A tryptophan on a beta strand, set among charged and hydrophobic side chains from neighboring helices and loops, marks the site on bacterial very short patch repair protein that this antibody Fv is modelled against.

The target sequence is: MDNLTPSQRTKNMKAIRSSETKIEQTLRKALWHEGIRYRKNYNKLIGKPDIVITKHKIAIFCDGDFWHGKNDCEEKINSNRKFWIEKIKQNKERDLNITLTLRDQGWTVLRFWETDIKTDLQSCIKEILKHINK

The starting design is: VH: EVQLVQSGAEVKKPGESLKISCKGSGYIFTLGRIAWVRQMPGKGLEWMGMIWTSSGVTRYSPSFQGQVTISADKSITTAYLQWSSLKASDTAMYYCARFDTLANEPYDYWGQGTLVTVSS VL: DIVMTQTPLSSPVTLGQPASISCRSSQSLSGLGGFSALSWLQQRPGQPPRLLIYKAFLQASGVPDRFSGSGAGTDFTLKISRVEAEDVGVYYCMQYYKPPFTFGGGTKVEIK

Computed backbone of the complex, before any changes:
Amino acid sequence: MDNLTPSQRTKNMKAIRSSETKIEQTLRKALWHEGIRYRKNYNKLIGKPDIVITKHKIAIFCDGDFWHGKNDCEEKINSNRKFWIEKIKQNKERDLNITLTLRDQGWTVLRFWETDIKTDLQSCIKEILKHINK
Amino acid sequence: EVQLVQSGAEVKKPGESLKISCKGSGYIFTLGRIAWVRQMPGKGLEWMGMIWTSSGVTRYSPSFQGQVTISADKSITTAYLQWSSLKASDTAMYYCARFDTLANEPYDYWGQGTLVTVSS
Amino acid sequence: DIVMTQTPLSSPVTLGQPASISCRSSQSLSGLGGFSALSWLQQRPGQPPRLLIYKAFLQASGVPDRFSGSGAGTDFTLKISRVEAEDVGVYYCMQYYKPPFTFGGGTKVEIK
């Protein structure tokens, strides 16, 4: 049982939800340098996209496994292969439903993996700009 | 079920143009990427490039940059590979493959291949 | 470009015996939440390639349990615990960490 007060628990949950990953910061900084106005934490949309460009109805998700370094041990991952396959399948089904819902509401939905942002940022920016410029 | 159906085999002469196709079905075409992969006779696989089917943004291998054009028509869920002037060295099998962006699973479905033969 | 080096080039195997295929990348493929961006493909004679393993160790749908992947960073292995006649073909590793995506040179598995 945690020792946190209700206020401290709420603060911790907000910090987790509102914290930026390095990958999201990288994409947001690049959009800022392009002069693009966007919202983060735009909670009016299903799925809570990481970046929302309301003027052009563009919703952007920065996708990644929430797997951090202490969970990347090969032996632990190999011993739970079926668990990881099922988890990835469930996430895919959830993300497909969110994407279809947003598209039915008239949104352009873009998804970038952290590898895309880390190793090919300019292609990510080009894709976004093509949807802005029609 | 997900399918990638490619256009039929081609026999061409050097200098001719060619556009081959890869039609996707059974999935949301604009949620993926399509790659083209060359296999010369008796040789291994070579990644030629890919296209983000939602935007049309392409990325080419340096070996193929300027040699081919990759495009897509999302209204008919079809990707294309195109040469403006074929060479005999373009004789190969050409595959399209899907990259599932939702699961980050590269090339989980492949087309049946299109054999292109270029001879004088 | 990330260079993918496969060994051996040919792996003749007696039916029912194991096979092991090695793949080495010129740089680390780690960085997808602790997974490596490495796939193994099987190409049976006269057929298109088929995905066997992704993220270095996860079996694709419908892939028999006798196929397993291991490794991280720069060194990866595909194992076939008991080779069957239907396993004859060429196996490729492929990195999808960074464009251009690249394949190993292939390993031919054949029955001796």
């Amino acid at each position: 049982m945690d020792n946190l007060t209700p206020s401290q628990r709420t603060k911790n949950m907000k910090a987790i939800r509102s914290s930026e990953t390095k990958i999201e910061q990288t994409l947001r900084k690049a959009l800022w340098h392009e002069g693009i106005r966007y919202r983060k934490n735009y909670n009016k949309l299903i799925g809570k996209p990481d970046i929302v460009i309301t003027k052009h109805k563009i919703a952007i998700f920065c996708d990644g496994d929430f797997w951090h370094g202490k969970n990347d041990c090969e032996e632990k991952i190999n011993s739970n292969r079926k668990f990881w396959i099922e988890k990835i399948k469930q996430n895919k089904e959830r993300d497909l439903n969110i994407t279809l819902t947003l598209r039915d509401q008239g949104w352009t939905v873009l998804r970038f993996w952290e590898t895309d942002i880390k190793t090919d940022l300019q292609s990510c920016i080009k894709e976004i700009l093509k949807h802005i410029n029609k | 079920e997900v399918q990638l159906v490619q256009s039929g085999a081609e026999v061409k002469k050097p200098g001719e143009s060619l556009k081959i196709s890869c039609k996707g079905s059974g999935y949301i075409f604009t949620l993926g990427r399509i790659a083209w992969v060359r296999q010369m006779p008796g040789k291994g696989l070579e990644w030629m490039g890919m296209i983000w089917t939602s935007s049309g943004v392409t990325r080419y291998s340096p070996s193929f940059q300027g040699q081919v054009t990759i495009s897509a028509d999302k209204s008919i869920t079809t990707a294309y590979l195109q040469w403006s002037s074929l060479k005999a060295s373009d004789t190969a099998m050409y595959y399209c493959a899907r990259f599932d962006t939702l699961a980050n699973e590269p090339y989980d479905y492949w087309g049946q291949g299109t054999l292109v033969t270029v001879s004088s | 470009d990330i260079v993918m080096t496969q060994t051996p080039l040919s792996s003749p195997v007696t039916l029912g015996q194991p096979a092991s295929i090695s793949c080495r990348s010129s740089q680390s493929l780690s960085g997808l939440g602790g997974f490596s961006a490495l796939s193994w493909l099987q190409q049976r004679p006269g057929q298109p390639p088929r995905l066997l393993i992704y993220k270095a160790f996860l079996q694709a749908s419908g892939v028999p349990d006798r196929f397993s992947g291991s490794g991280a960073g720069t060194d990866f292995t595909l194992k076939i615990s008991r080779v069957e006649a239907e396993d004859v073909g060429v196996y490729y590793c492929m990195q999808y960490y960074k464009p251009p995506f690249t394949f190993g040179g292939g390993t031919k598995v054949e029955i001796k």

That tryptophan is Trp113. Binder residues carry a VH or VL prefix, and residues without one belong to the target. Numbering runs sequentially along each chain and follows no antibody scheme. Every structure and outcome here is computed, and nothing has been measured. Each candidate is built on, and compared with, the best design so far, called the reference.

## VH W52H + V57I + T101R with VL Y97G

Would this candidate bind more weakly than the reference, or more strongly? Far more weakly, the prediction says.

In the reference, VH Trp52 lies against Phe112, Asp116 and Glu127, and VH Val57 meets Lys126, Glu127 and Lys130. VH Thr101 has a backbone hydrogen bond with Trp113, while VL Tyr97 covers Thr115 and Thr119. The candidate has no reliable pose. Losing the bulk of tryptophan and tyrosine plausibly hurts, but no single mutation can be blamed.

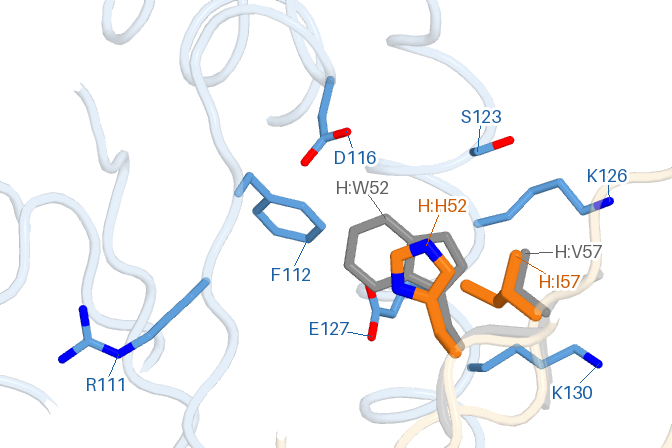
VH W52H + V57I laid onto the reference pose near Phe112, Asp116, Lys126 and Glu127, with old side chains gray, new ones orange and target residues blue. Throughout, dashed lines are the polar contacts of just the one model drawn; a bond that most other predictions lack is treated as absent in the text.

## VL F57Y

Would VL F57Y compromise the binder's hold? Yes, the predicted loss is large.

VL Phe57, in CDR-L2, rests against Ile77, Asn78 and Arg81. Tyrosine adds only a hydroxyl, yet the complex can no longer be modelled with confidence. The spot may lack room for that group, or a hydrogen-bond partner.

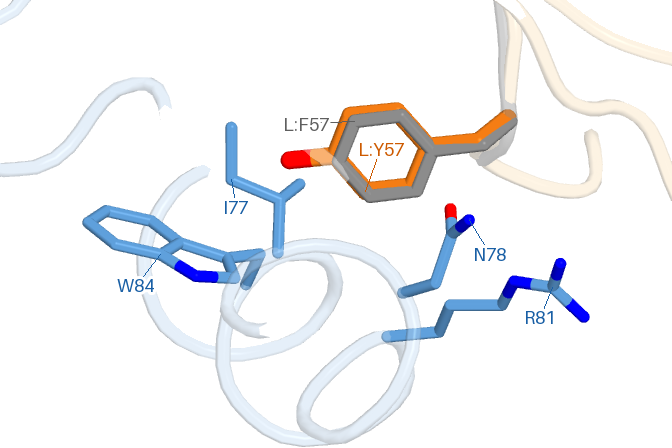
VL F57Y laid onto the reference pose beside Ile77, Asn78, Arg81 and Trp84.

## VL L58I

Is it fair to call VL L58I a better binder than the reference? No, it is predicted to be much worse.

VL Leu58 leans on Arg81 and Ile85 of a target helix, and with isoleucine the binder's placement becomes uncertain. Isoleucine is the same size but branches closer to the backbone, which suggests that shape matters here as well as hydrophobicity.

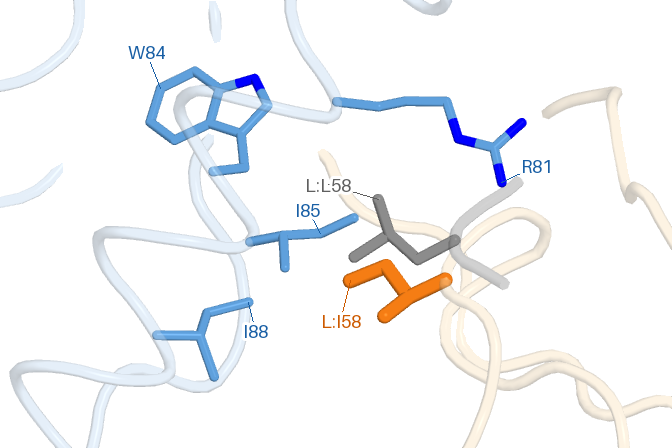
VL L58I with Arg81, Trp84, Ile85 and Ile88.

## VL L32H

Does VL L32H weaken or strengthen the association? It sharply weakens the modelled association.

VL Leu32, in CDR-L1, sits against Thr115. No dependable pose shows what histidine does there, but a flat, polar ring may be a poor substitute for an aliphatic contact.

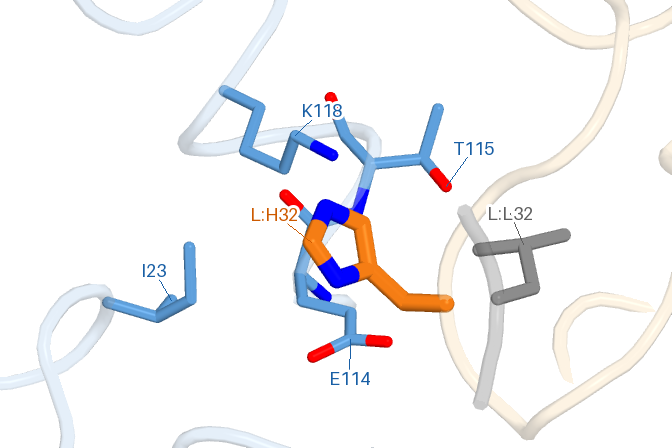
VL L32H laid onto the reference pose near Ile23, Glu114, Thr115 and Lys118.

## VH L31H + S54R + R98K with VL G34K

Which way does binding move with these mutations? Predicted binding moves steeply downward.

In the reference, VH Leu31 contacts Thr99 and Arg103, and VH Ser54 hydrogen-bonds to His131. VH Arg98 sits near the like-charged Lys92, and VL Gly34 grazes Asp72. Long cationic side chains replacing serine and glycine could crowd the interface, though without a trustworthy pose the cause stays open.

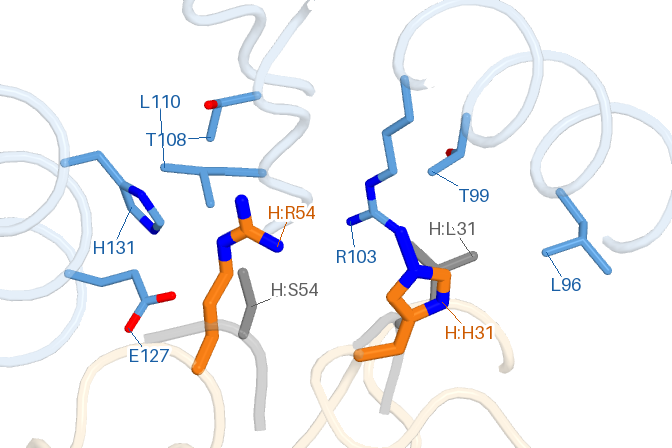
VH L31H + S54R with Thr99, Arg103, Glu127 and His131.

## VH I28T + S55R + D100I + L102D

What change in binding, if any, comes with this set? A severe deterioration is expected.

VH Asp100 can form its salt bridge with Lys92, which isoleucine cannot. VH L102D puts a negative charge where leucine lay against Asp95, Leu96 and Arg111. Either could be costly, but the contacts of VH Ile28 with Leu100 and of VH Ser55 around Glu127 are also at stake, and no clear pose emerges.

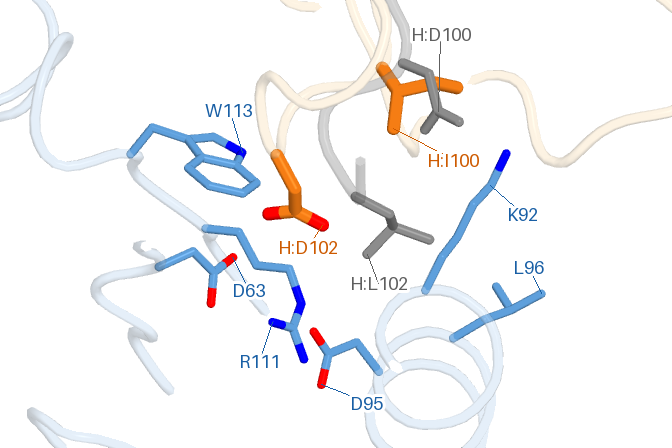
VH D100I + L102D laid onto the reference pose near Lys92, Asp95, Leu96 and Arg111.

## VL A37L

Would VL A37L bind more weakly than the reference, or more strongly? More strongly, by prediction.

VL Ala37, in CDR-L1, makes no consistent contact with the target. Leucine reaches Thr115, and that added packing probably explains the gain. This candidate becomes the reference, so VL A37L carries forward.

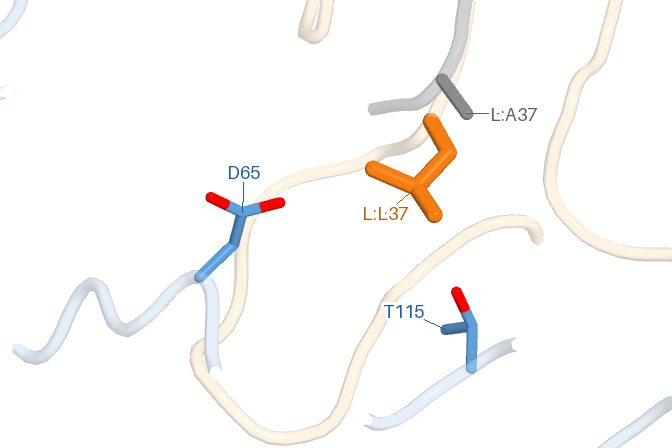
VL A37L with Asp65 and Thr115.

## VH V57R + R98L with VL F35Y + Y97H

Would these mutations loosen the binder's grip? Yes, the computed grip is far weaker.

VL Phe35 nestles against Asp65, Phe66 and Trp84 in the reference, and VL Tyr97 hydrogen-bonds to Lys118. Both rings change, while VH V57R brings positive charge toward Lys126 and Lys130. VH R98L removes the like charge near Lys92, but any benefit is hidden in a combination that yields no credible pose.

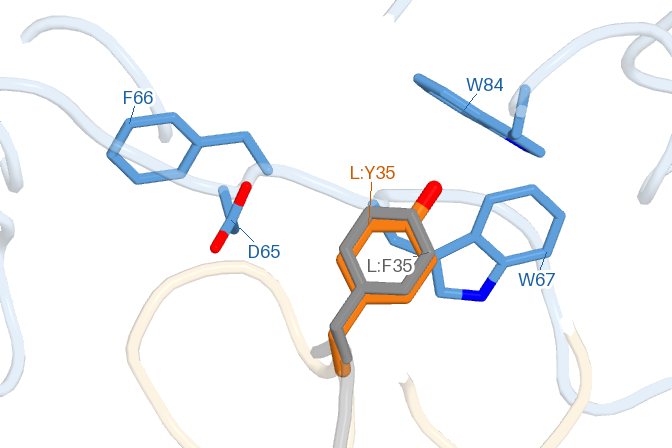
VL F35Y laid onto the reference pose beside Asp65, Phe66, Trp67 and Trp84.

## VH D100S + T101N + L102T with VL L58H

Can we call this candidate a better binder than the reference? No, its predicted binding is far poorer.

The VH mutations rewrite the stretch of CDR-H3 that pairs with Lys92, hydrogen-bonds to Trp113 and covers Leu96. VL Leu58, the partner of Arg81 and Ile85, turns polar too. The pose is unresolved, so lost charge pairing and packing are only likely explanations.

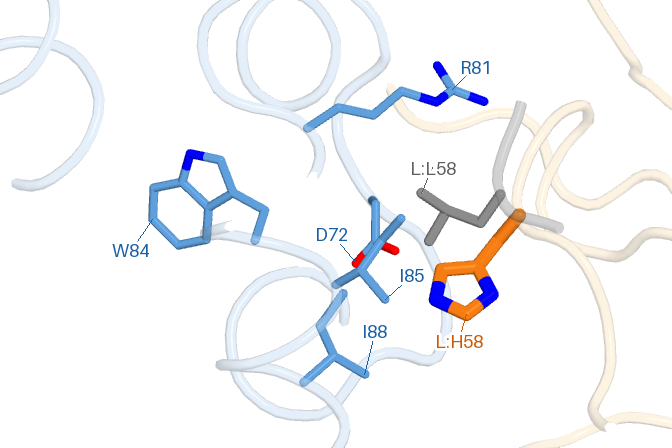
VL L58H with Arg81, Trp84, Ile85 and Ile88.

## VH S55Y + R59T + N104L with VL Q59E

Does this combination weaken or strengthen the association? It is predicted to weaken it greatly.

VH Arg59 forms a salt bridge with Asp120 that threonine cannot keep, and tyrosine may be too bulky where VH Ser55 meets Glu127 and Lys130. VH Asn104, against Trp113, and VL Gln59, brushing Arg81 and Ile85, also change. No convincing pose results, and the effects cannot be separated.

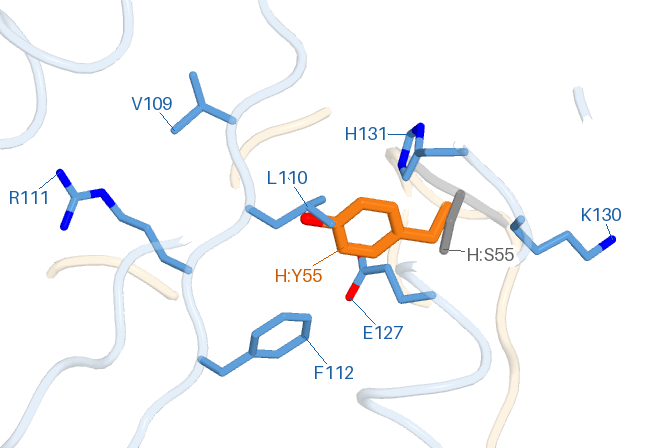
VH S55Y laid onto the reference pose near Phe112, Glu127, Lys130 and His131.

## VH A103S

Which way does binding move with VH A103S? Hardly anywhere, as the prediction stays about flat.

Alanine and serine both merely skim Ile88, Lys92 and Trp113, which may be why the hydroxyl matters little. Elsewhere, VH Ser54 loses a hydrogen bond to Glu127 and VL Leu58 loses its packing against Ile85, without evident cost. The reference stays, keeping alanine.

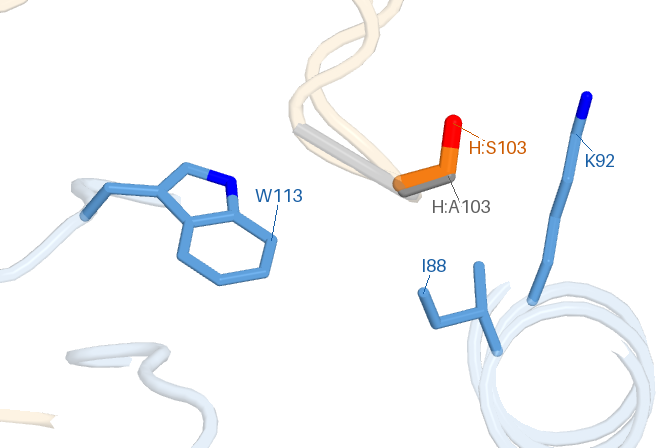
VH A103S with Ile88, Lys92 and Trp113.

## VH T53P + N104R with VL S30V + G31A

In what direction, if any, does this set shift binding? Upward, with predicted binding improving.

VH Arg104 keeps the asparagine's contact with Trp113 and adds salt bridges to Asp63 and Asp65. A long, positive side chain suits an aromatic ring flanked by acids. VH position 53 and VL position 30 still make no steady contact, and VL position 31 still only grazes Glu114 and Thr115.

Nearby, VH Ala103 takes over packing against Lys92 from VH Leu102, VL Leu32 reaches Ser19, and VL Phe57 reaches Trp67. The arginine offers the most visible explanation, but it is not tested alone. All four mutations enter the new reference.

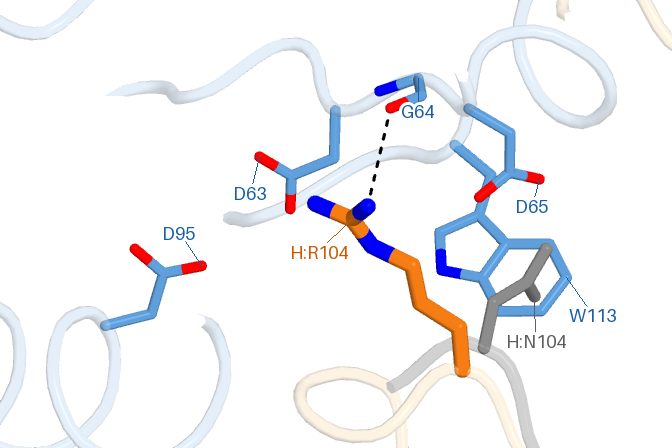
VH N104R with Asp63, Asp65, Asp95 and Trp113.

## VH E105I

Would VH E105I make binding weaker or stronger? Stronger, according to the prediction.

Neither side chain makes steady contact with the target, so direct contacts do not explain the result. Removing a negative charge may free the adjacent VH Arg104, which gains a salt bridge with Glu114. VH Leu102 also regains Lys92. Meanwhile VL Leu37 loses Thr115, VL Gln59 loses Arg81, and VH Ser54 loses its hydrogen bond to Glu127. This candidate becomes the reference.

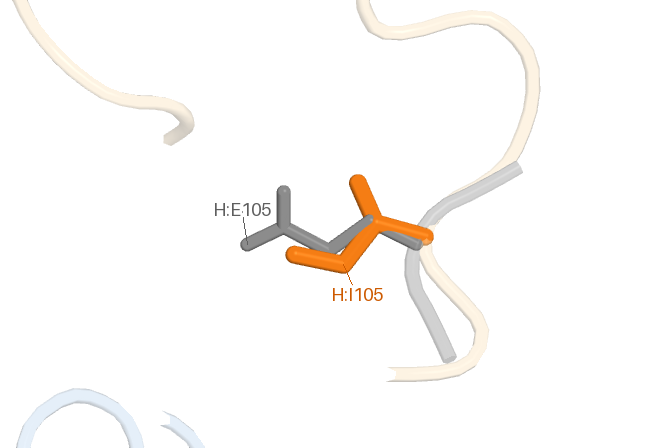
VH E105I, with no target residue near enough to be drawn.

## VH L102Q

Would VH L102Q compromise the hold on the target? Yes, the modelled hold is weaker.

VH Leu102 fits against Lys92, Asp95 and Leu96, whereas glutamine only brushes these and their neighbors. This helix face seems to prefer a nonpolar partner, consistent with the poor showing of the combinations carrying aspartate or threonine here. Contacts gained elsewhere, including VL Leu37 with Thr115, do not make up the difference, and leucine stays.

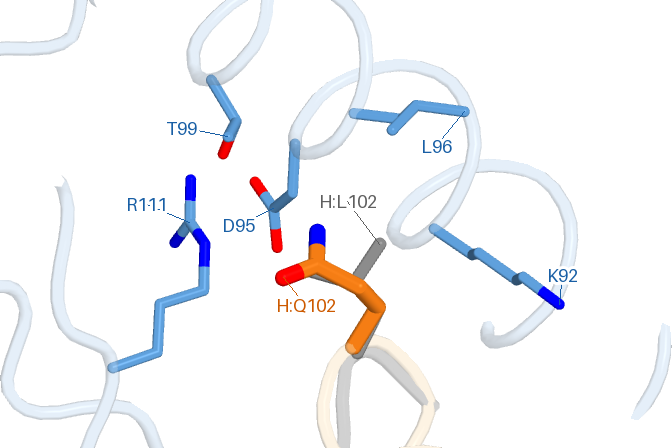
VH L102Q with Lys92, Asp95, Leu96, Thr99 and Arg111.

## What the predictions favor

The best design overall carries VH T53P + N104R + E105I and VL S30V + G31A + A37L. It ranks far above the start in predicted binding, and its interface is modelled with confidence.

Its sequence is: VH: EVQLVQSGAEVKKPGESLKISCKGSGYIFTLGRIAWVRQMPGKGLEWMGMIWPSSGVTRYSPSFQGQVTISADKSITTAYLQWSSLKASDTAMYYCARFDTLARIPYDYWGQGTLVTVSS VL: DIVMTQTPLSSPVTLGQPASISCRSSQSLVALGGFSLLSWLQQRPGQPPRLLIYKAFLQASGVPDRFSGSGAGTDFTLKISRVEAEDVGVYYCMQYYKPPFTFGGGTKVEIK

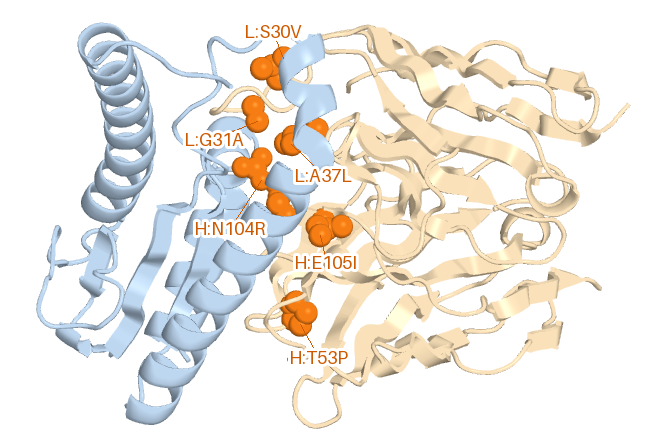
The whole final complex, with the target pale blue, the binder pale orange and side chains that differ from the start as orange spheres.

Around Trp113, the predictions favor a CDR-H3 that matches the local chemistry. That means an acid at VH 100 for Lys92, a backbone hydrogen bond from VH 101 to Trp113, leucine at VH 102 against the helix, and arginine at VH 104 for Asp65 and Glu114. Next door, at VH 105, isoleucine is preferred to glutamate. The favored interface also pairs VH Arg33 with Asp116 and VH Arg59 with Asp120, and keeps aromatic rings at VH 52, VL 35 and VL 97, though none of these is tested alone.

On the VL side, the predictions favor closely fitting nonpolar side chains, with leucine at VL 32, 37 and 58 and phenylalanine at VL 57. They argue against polar replacements for VL Leu32 and VH Leu102, and against assuming that a conservative swap is safe. Near Arg81, even an added hydroxyl or a shifted methyl group carries a large predicted cost.